# Replacements in a nanobody against the KH domain of Era

The target is the KH type-2 domain of the GTPase Era from Campylobacter fetus subsp. fetus.

Target sequence: VSDEVPYSTDVNVDKVVEKQNITEIYATIITDNEHHKAILIGKNGQTIKRIGINARKIINTLLNNKIFLKINVKIDK

Starting nanobody, numbered sequentially along the chain: EVQLVESGGGLVQTGDSLRLSCAASGSLSDNVIMAWFRQAPGKQRELVARVFSSGSAYYADFAKVRFTISRDTAKQTVYLQMSSLRPEDTAVYYCAVFLNLRLYWGQGTQVTVSS

In silico complex, binder last:
């Protein structure tokens, strides 16, 4: 059984808010069923936490201020 | 899936200008961040400039005066206008797009500035 996200997973950046000292980014990972959602979240949320850490590292290469990143996981057929 | 194709690089002389272009294929979301990076031989890849979908831009210190980032939303294209080029600007310039919580890279375009 794979612990990895399928390549076909859609991710939407819903909103980017530029504040004085912080940039807020809101994103939704869209998956097609509960099984894939459970894989994305992982045991005790460990997988989604690591996805967030990696995403913040990437965003830090692009931004000059602090980052707030919120990631939701949604099922949509 | 997004693919990025850079163009506009080449060999130029000190003081010349160049305009780099990067066209994105595939669907981009409304909130994409587009950027230019560069990597000189023996150095780390470094941010040159990035632009939000809003048009808000940020420049590295070395680029603030001489370079301008812009985008054409209809063409899904980001540009880097470089002026007053110097030999130290010699590098491979990479287009990058932050999309799907990932950073997608173009293949790079060589800019060489001779004395």
């Amino acid at each position: 059984v794979s612990d990895e996200v399928p390549y076909s997973t859609d991710v939407n950046v819903d909103k980017v808010v530029e504040k004085q000292n912080i940039t807020e980014i809101y994103a939704t990972i869209i998956t097609d069923n509960e099984h894939h959602k459970a894989i994305l979240i992982g045991k005790n949320g460990q997988t989604i936490k690591r996805i967030g850490i990696n995403a913040r590292k990437i965003i830090n290469t692009l931004l000059n201020n602090k980052i707030f990143l919120k990631i939701n996981v949604k099922i949509d057929k | 899936e997004v693919q990025l194709v850079e163009s506009g690089g080449g060999l130029v002389q000190t003081g010349d200008s160049l305009r780099l272009s990067c066209a994105a294929s595939g669907s981009l979301s409304d909130n994409v961040i587009m950027a230019w990076f560069r990597q000189a031989p023996g150095k780390q890849r470094e941010l040159v400039a990035r632009v939000f979908s809003s048009g808000s831009a940020y420049y590295a210190d070395f680029a603030k005066v001489r370079f301008t980032i812009s985008r054409d939303t209809a063409k899904q294209t980001v540009y880097l206008q470089m002026s007053s080029l110097r030999p130290e600007d010699t590098a491979v310039y990479y287009c990058a797009v932050f999309l799907n919580l990932r950073l997608y890279w173009g293949q790079g375009t060589q800019v060489t500035v001779s004395s």

All structures and binding outcomes here are computational predictions, and none has been measured.

## Mutant 1: S29N and S56Y

Think of S to N at position 29 with S to Y at position 56 as a large downgrade to predicted binding. In the starting design, binder S29 (CDR1) grazes target N12, and S56 (CDR2) hydrogen-bonds to target E18. The mutant cannot be placed reliably. A bulky tyrosine may not fit where serine reaches the carboxylate, but either replacement could be responsible. The starting design remains the running best.

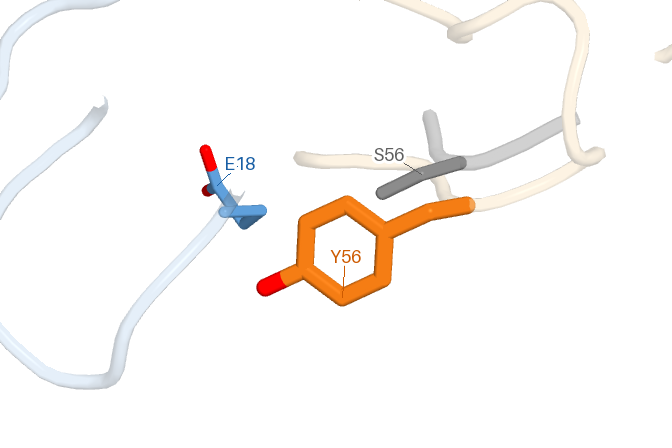
S56Y near target E18, with the old side chain in gray, the new one in orange and target residues in blue. Here and below, any dashes link polar atoms that lie close in one sampled model; the text goes by what most predictions agree on, which may be fewer bonds.

## Mutant 2: R50F and N100I

R to F at position 50 with N to I at position 100 pushes predicted binding sharply downward. Binder R50 (CDR2) hydrogen-bonds to target N64 and the backbone of L62, while N100 (CDR3) rests against target V11. Both new side chains lack hydrogen-bonding groups, but the mutant's placement is too uncertain to show which matters. Neither is kept.

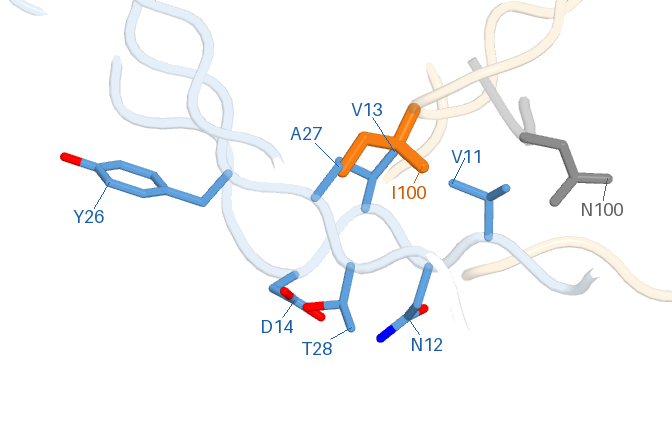
N100I near target V11, N12 and V13, with the mutant laid onto the earlier design's pose.

## Mutant 3: Y58R and L101V

After Y to R at position 58 and L to V at position 101, the binder is predicted to hold the target far more loosely than the running best does. Binder Y58 (CDR2) lies against target N64, and L101 (CDR3) nestles among target V11, I29, A55 and I71. No dependable arrangement emerges for the mutant. Valine may underfill that hydrophobic site, though the change from a ring to a charged chain at 58 could also contribute. Both are dropped.

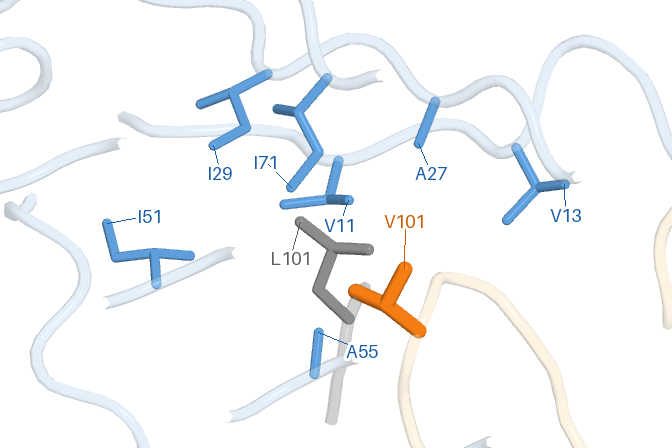
L101V among target V11, I29, A55 and I71.

## Mutant 4: F52M

For F to M at position 52, the model expects binding to hold. Binder F52 in CDR2 touches target V16, E18 and L63, and methionine keeps E18 and L63. A flexible nonpolar chain appears sufficient here, even without reaching V16. The running best is unchanged.

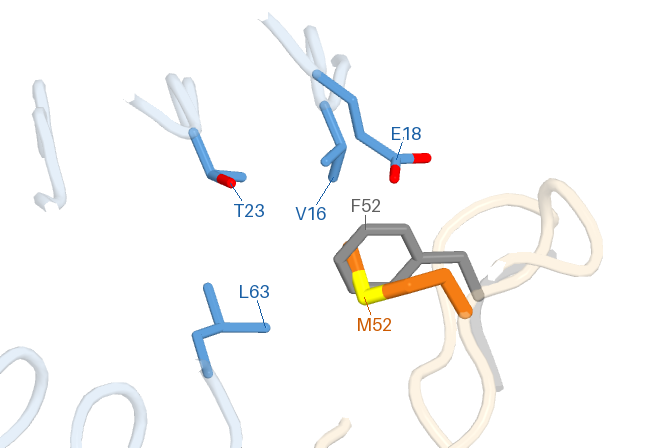
F52M beside target V16, E18, T23 and L63.

## Mutant 5: R50P

Think of R to P at position 50 as neutral for predicted binding. Arginine's hydrogen bonds to target L62 and N64 disappear, and proline only brushes target L62 and L63. Binder Y58 leaves target N64, while it and binder S54 gain hydrogen bonds to target E18, which may compensate. Arginine thus seems dispensable, although the running best retains it.

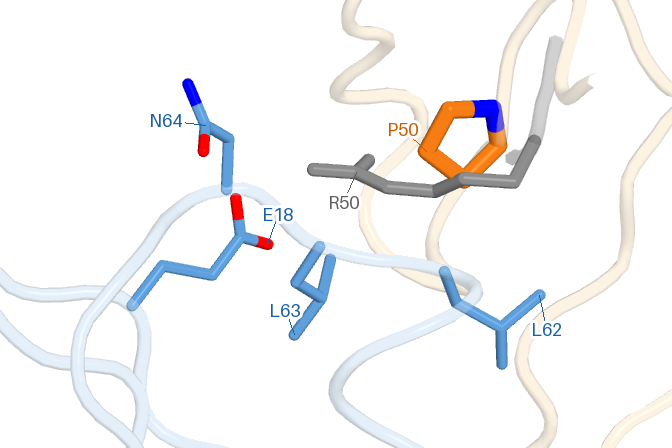
R50P near target E18, L62, L63 and N64.

## Mutant 6: F98L

F to L at position 98 pushes predicted binding upward. Binder F98 in CDR3 covers I58, I59 and L62 on a target helix, and leucine keeps I59 and L62. Binder N31, F37 and N100 gain contact with target V16, T61 and N12, respectively, while binder L101 leaves target I29, A55 and I71. The smaller hydrophobic side chain may let the binder settle differently against the helix and the nearby strand. This mutant becomes the running best.

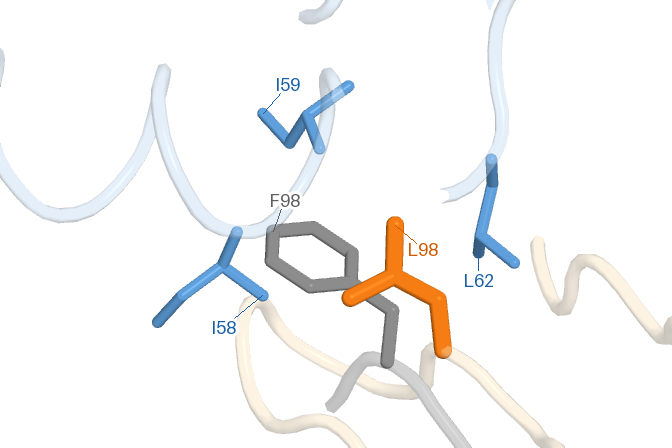
F98L against target I58, I59 and L62.

## Mutant 7: F52M and A57T

After F to M at position 52 and A to T at position 57, the modelled binder holds the target more tightly than the running best does. Binder F52 now touches target E18, T23 and L63, and methionine keeps all but T23. Position 57 in CDR2 makes no lasting contact with either side chain. The contacts do not explain the gain. Since F52M alone was neutral in the starting design, threonine or the L98 background may matter. Both replacements are carried forward.

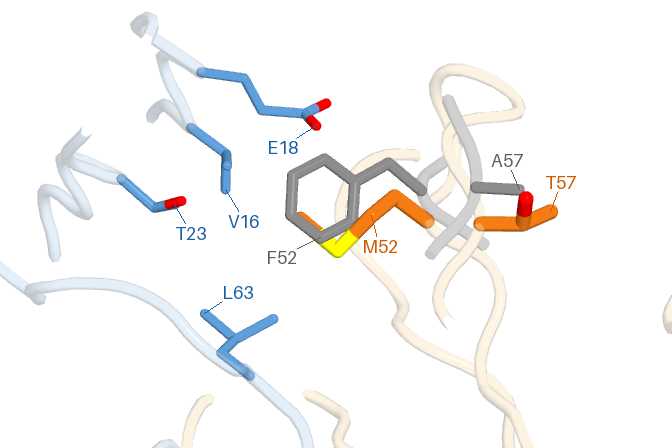
F52M and A57T, with target V16, E18, T23 and L63.

## Mutant 8: S29G

For S to G at position 29, the model expects binding to stay level. Neither residue engages the target consistently, so this CDR1 side chain appears to add little. The running best keeps serine.

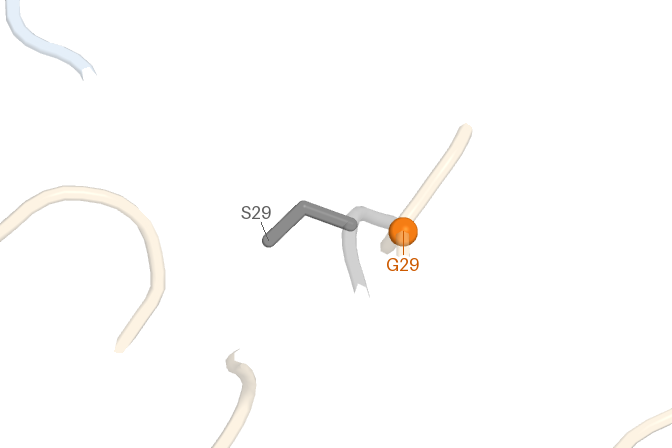
S29G, with no target residue close enough to be drawn.

## Mutant 9: M52F and N100S

Think of M to F at position 52 with N to S at position 100 as a large downgrade to predicted binding. Phenylalanine adds target V16 and T23 to methionine's contacts. In the running best, binder N100 hydrogen-bonds to the backbone of target V11 and V13 and touches V11 and N12, whereas serine reaches only V11. Binder R102 also loses its hold on target Y7 and T9, although binder L103 gains target L62.

An asparagine amide can both donate and accept hydrogen bonds along a strand edge. Its loss is the likelier cause, given that F and M were earlier interchangeable at 52, but this is not isolated. Neither replacement is kept.

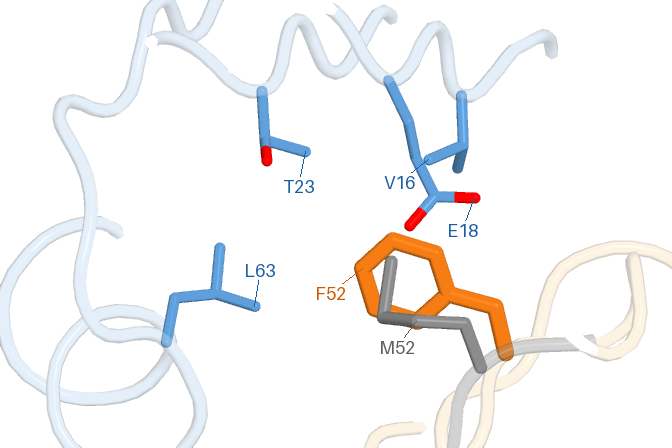
M52F beside target V16, E18, T23 and L63.

## Mutant 10: Y58L

Y to L at position 58 pushes predicted binding downward. Binder Y58 both touches and hydrogen-bonds to target N64, while leucine only touches it. Binder F37 loses target T61, and binder R50 shifts from target L63 to L62. A branched aliphatic chain may suit this polar loop residue less well than a flat ring with a polar group. Tyrosine stays.

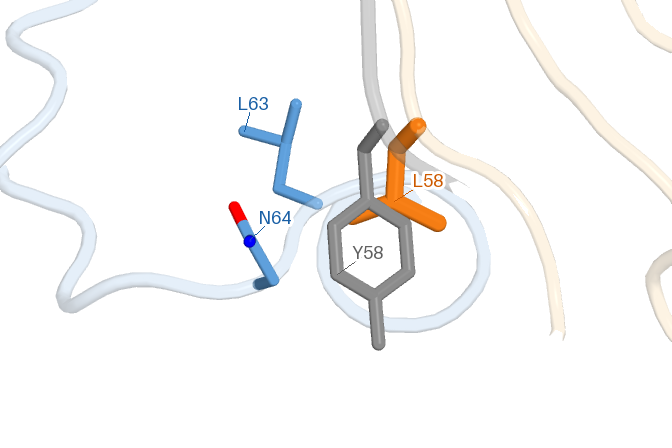
Y58L near target L63 and N64.

## Mutant 11: V32P

After V to P at position 32, the binder is predicted to hold the target much more loosely than the running best does. Neither side chain at this CDR1 position has a stable target contact, and binder N100 merely loses touch with target N12. That scarcely explains so large a drop. Proline restricts the backbone and may reshape the loop unfavorably in this particular sequence. The mutant is set aside.

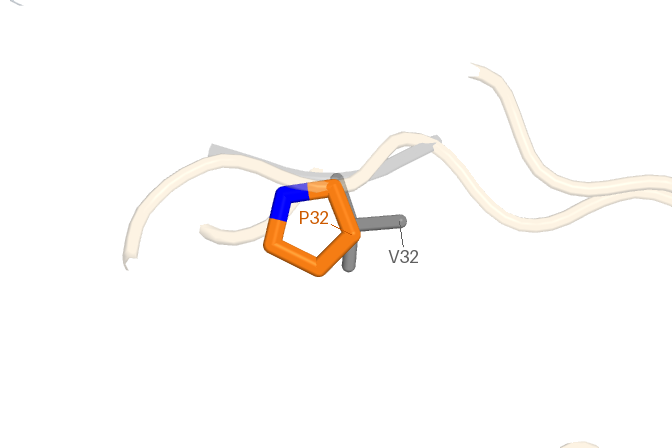
V32P, with no target residue near enough to be shown.

## Mutant 12: N31S, S56N and L98A

For N to S at position 31, S to N at position 56 and L to A at position 98, the model expects binding to fall steeply. Serine at 31 still touches target V13 but loses asparagine's hydrogen bond to its backbone and the contact with target V16. N56 preserves the bond to target E18. Alanine at 98 leaves target I59 and only skims L62. Elsewhere, binder L101 gains target A55, and binder R102 loses its bond to the backbone of target Y7.

The shorter side chains at 31 and 98 plausibly weaken the grip on strand and helix, though their effects cannot be separated. None is kept.

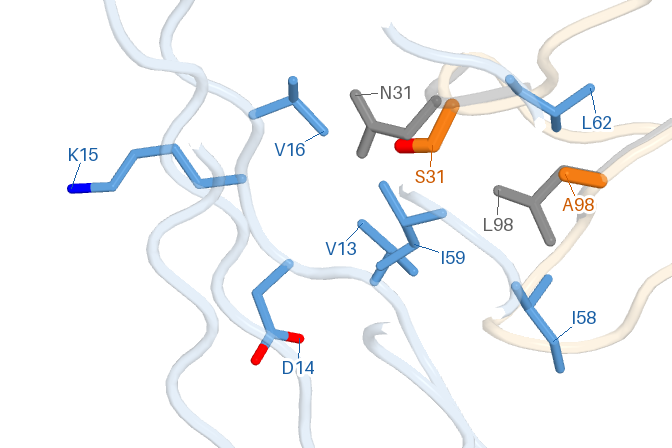
N31S and L98A, with target V13, D14, K15, V16, I58, I59 and L62.

## Mutant 13: S53A

Think of S to A at position 53 as neutral for predicted binding. This CDR2 position has no persistent target contact before or after, so its hydroxyl seems unnecessary. The running best is unchanged.

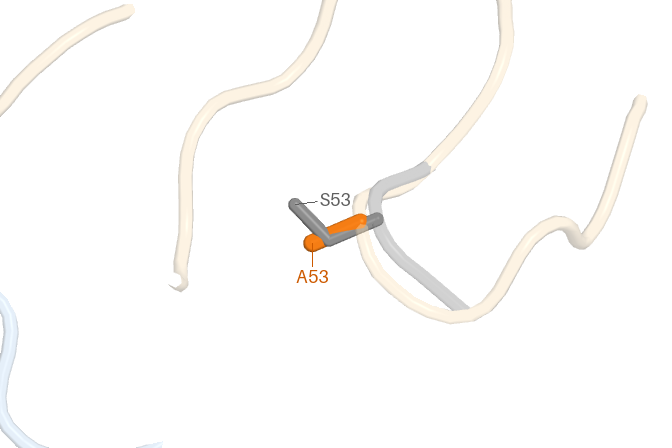
S53A, with no target residue within drawing range.

## Mutant 14: D30E, M52L and S53A

Together, D to E at position 30, M to L at position 52 and S to A at position 53 push predicted binding downward. Positions 30 and 53 remain without regular target contact. Leucine at 52 keeps target E18 but loses L63, and binder S54 loses its hydrogen bond to E18. With S53A neutral alone, leucine's shorter reach is a reasonable suspect, though D30E is not excluded. All are dropped.

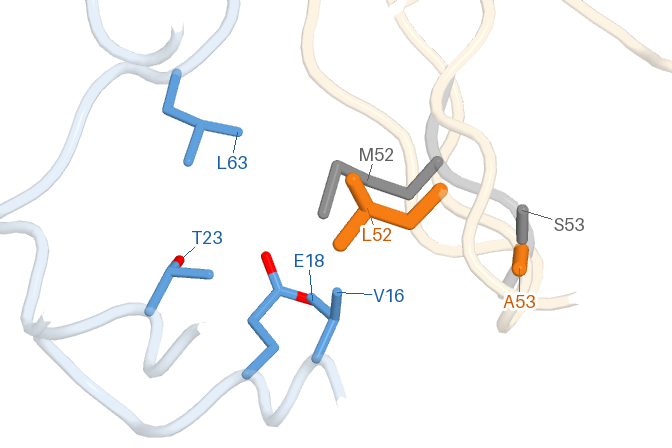
M52L and S53A, with target V16, E18, T23 and L63.

## Mutant 15: S29G, V32P and L99D

After S to G at position 29, V to P at position 32 and L to D at position 99 in CDR3, the binder is predicted to hold the target more tightly than the running best does. None of these positions contacts the target consistently, before or after. Binder A35, L101 and L103 gain target L62, I59 and T61, respectively, and L101 leaves target A27.

Alone, S29G was neutral and V32P strongly unfavorable, so proline's effect evidently depends on its company. The combination may rearrange the loops toward the helix, but L99D is untested alone and cannot take sole credit. This mutant becomes the running best.

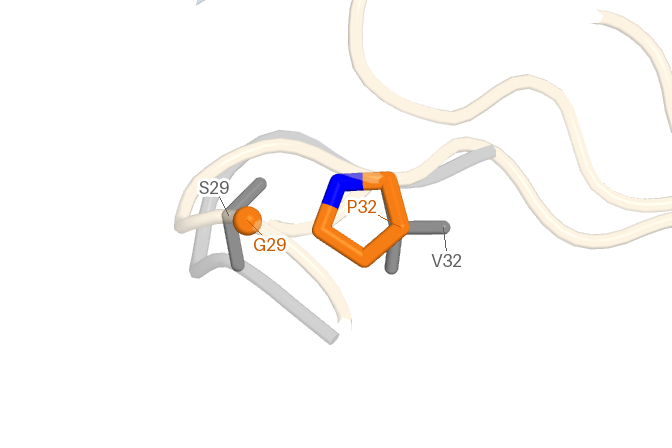
S29G and V32P, with no target residue close enough to appear.

## Mutant 16: S56V and Y58I

For S to V at position 56 with Y to I at position 58, the model expects binding to fall. Valine cannot make serine's hydrogen bond to target E18, and isoleucine leaves target N64 and just grazes E18. Binder S54 also loses its bond to E18, while binder N31 and F37 lose target V16 and T61. New links from N31 to the target D14 backbone and from binder L101 to target A27 apparently do not compensate. Nonpolar side chains probably suit this polar patch poorly, and neither is kept.

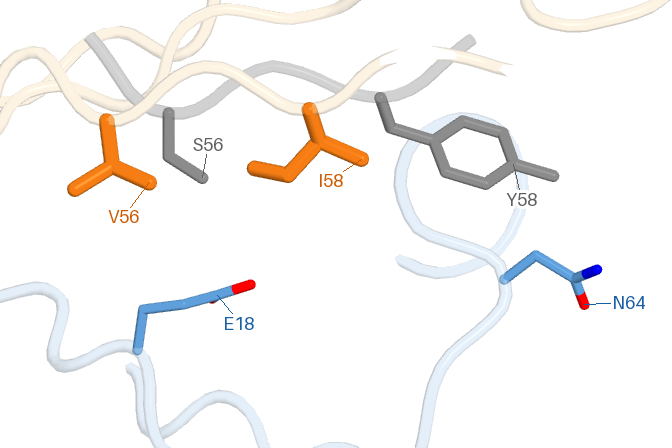
S56V and Y58I near target E18 and N64.

## Mutant 17: Y58H

Think of Y to H at position 58 as neutral for predicted binding. Histidine gives up tyrosine's contact with target N64, while binder R50 gains a hydrogen bond to the target L63 backbone and binder W105 meets target T61. Touching N64 therefore seems optional. A polar ring may preserve the local arrangement better than leucine does. The running best keeps tyrosine.

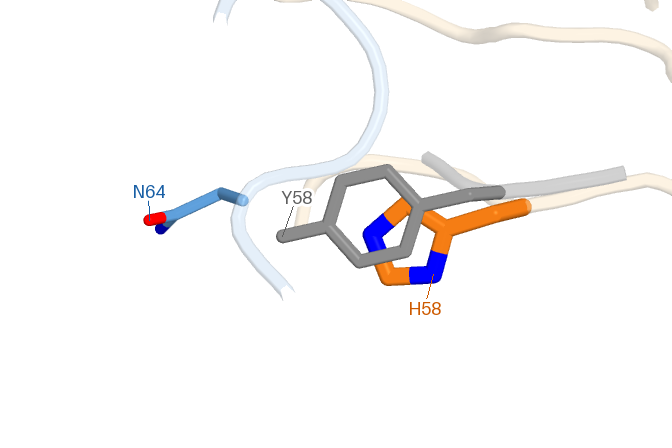
Y58H near target N64.

## The resulting design

Mutant 15 is the best overall, carrying S29G, V32P, F52M, A57T, F98L and L99D. Its predicted binding is far better than that of the starting design, and its interface is modelled with confidence.

Final sequence: EVQLVESGGGLVQTGDSLRLSCAASGSLGDNPIMAWFRQAPGKQRELVARVMSSGSTYYADFAKVRFTISRDTAKQTVYLQMSSLRPEDTAVYYCAVLDNLRLYWGQGTQVTVSS

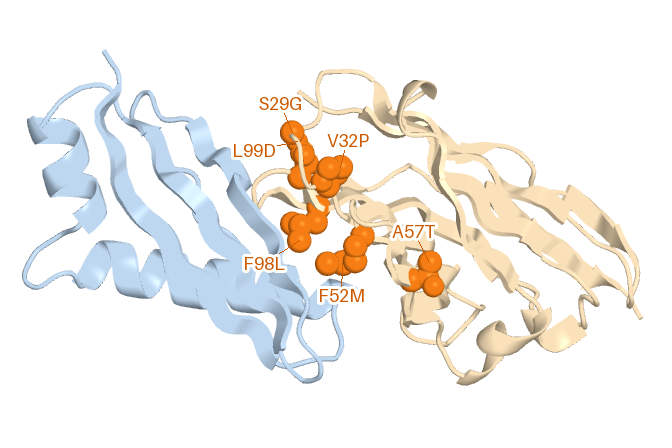
The final complex, with the target in pale blue, the binder in pale orange and side chains that differ from the start as orange spheres.

## What the predictions favor

The predictions favor hydrophobic coverage of target I59, T61, L62 and L63, supplied by binder I33, A35, F37, L98, L101 and L103. Leucine does better than phenylalanine at 98. At 52, methionine or phenylalanine spans target E18 and L63.

Along the target strand, binder N31 hydrogen-bonds to the V13 backbone and N100 to the backbone of V11 and V13, with L101 lying against both residues. Small hydroxyl side chains at binder 54 and 56 serve target E18. Position 58 appears to prefer a polar ring, either tyrosine or histidine, while 29, 50 and 53 tolerate some change.

The predictions argue against leucine at 58 and against proline at 32 on its own. Less certainly, because these replacements come only in combinations, they disfavor shortening 31, 100 or 101, isoleucine at 58 or 100, alanine at 98, leucine at 52, and valine or tyrosine at 56. Loop residues that do not touch the target can still shift predicted binding, and are best judged together.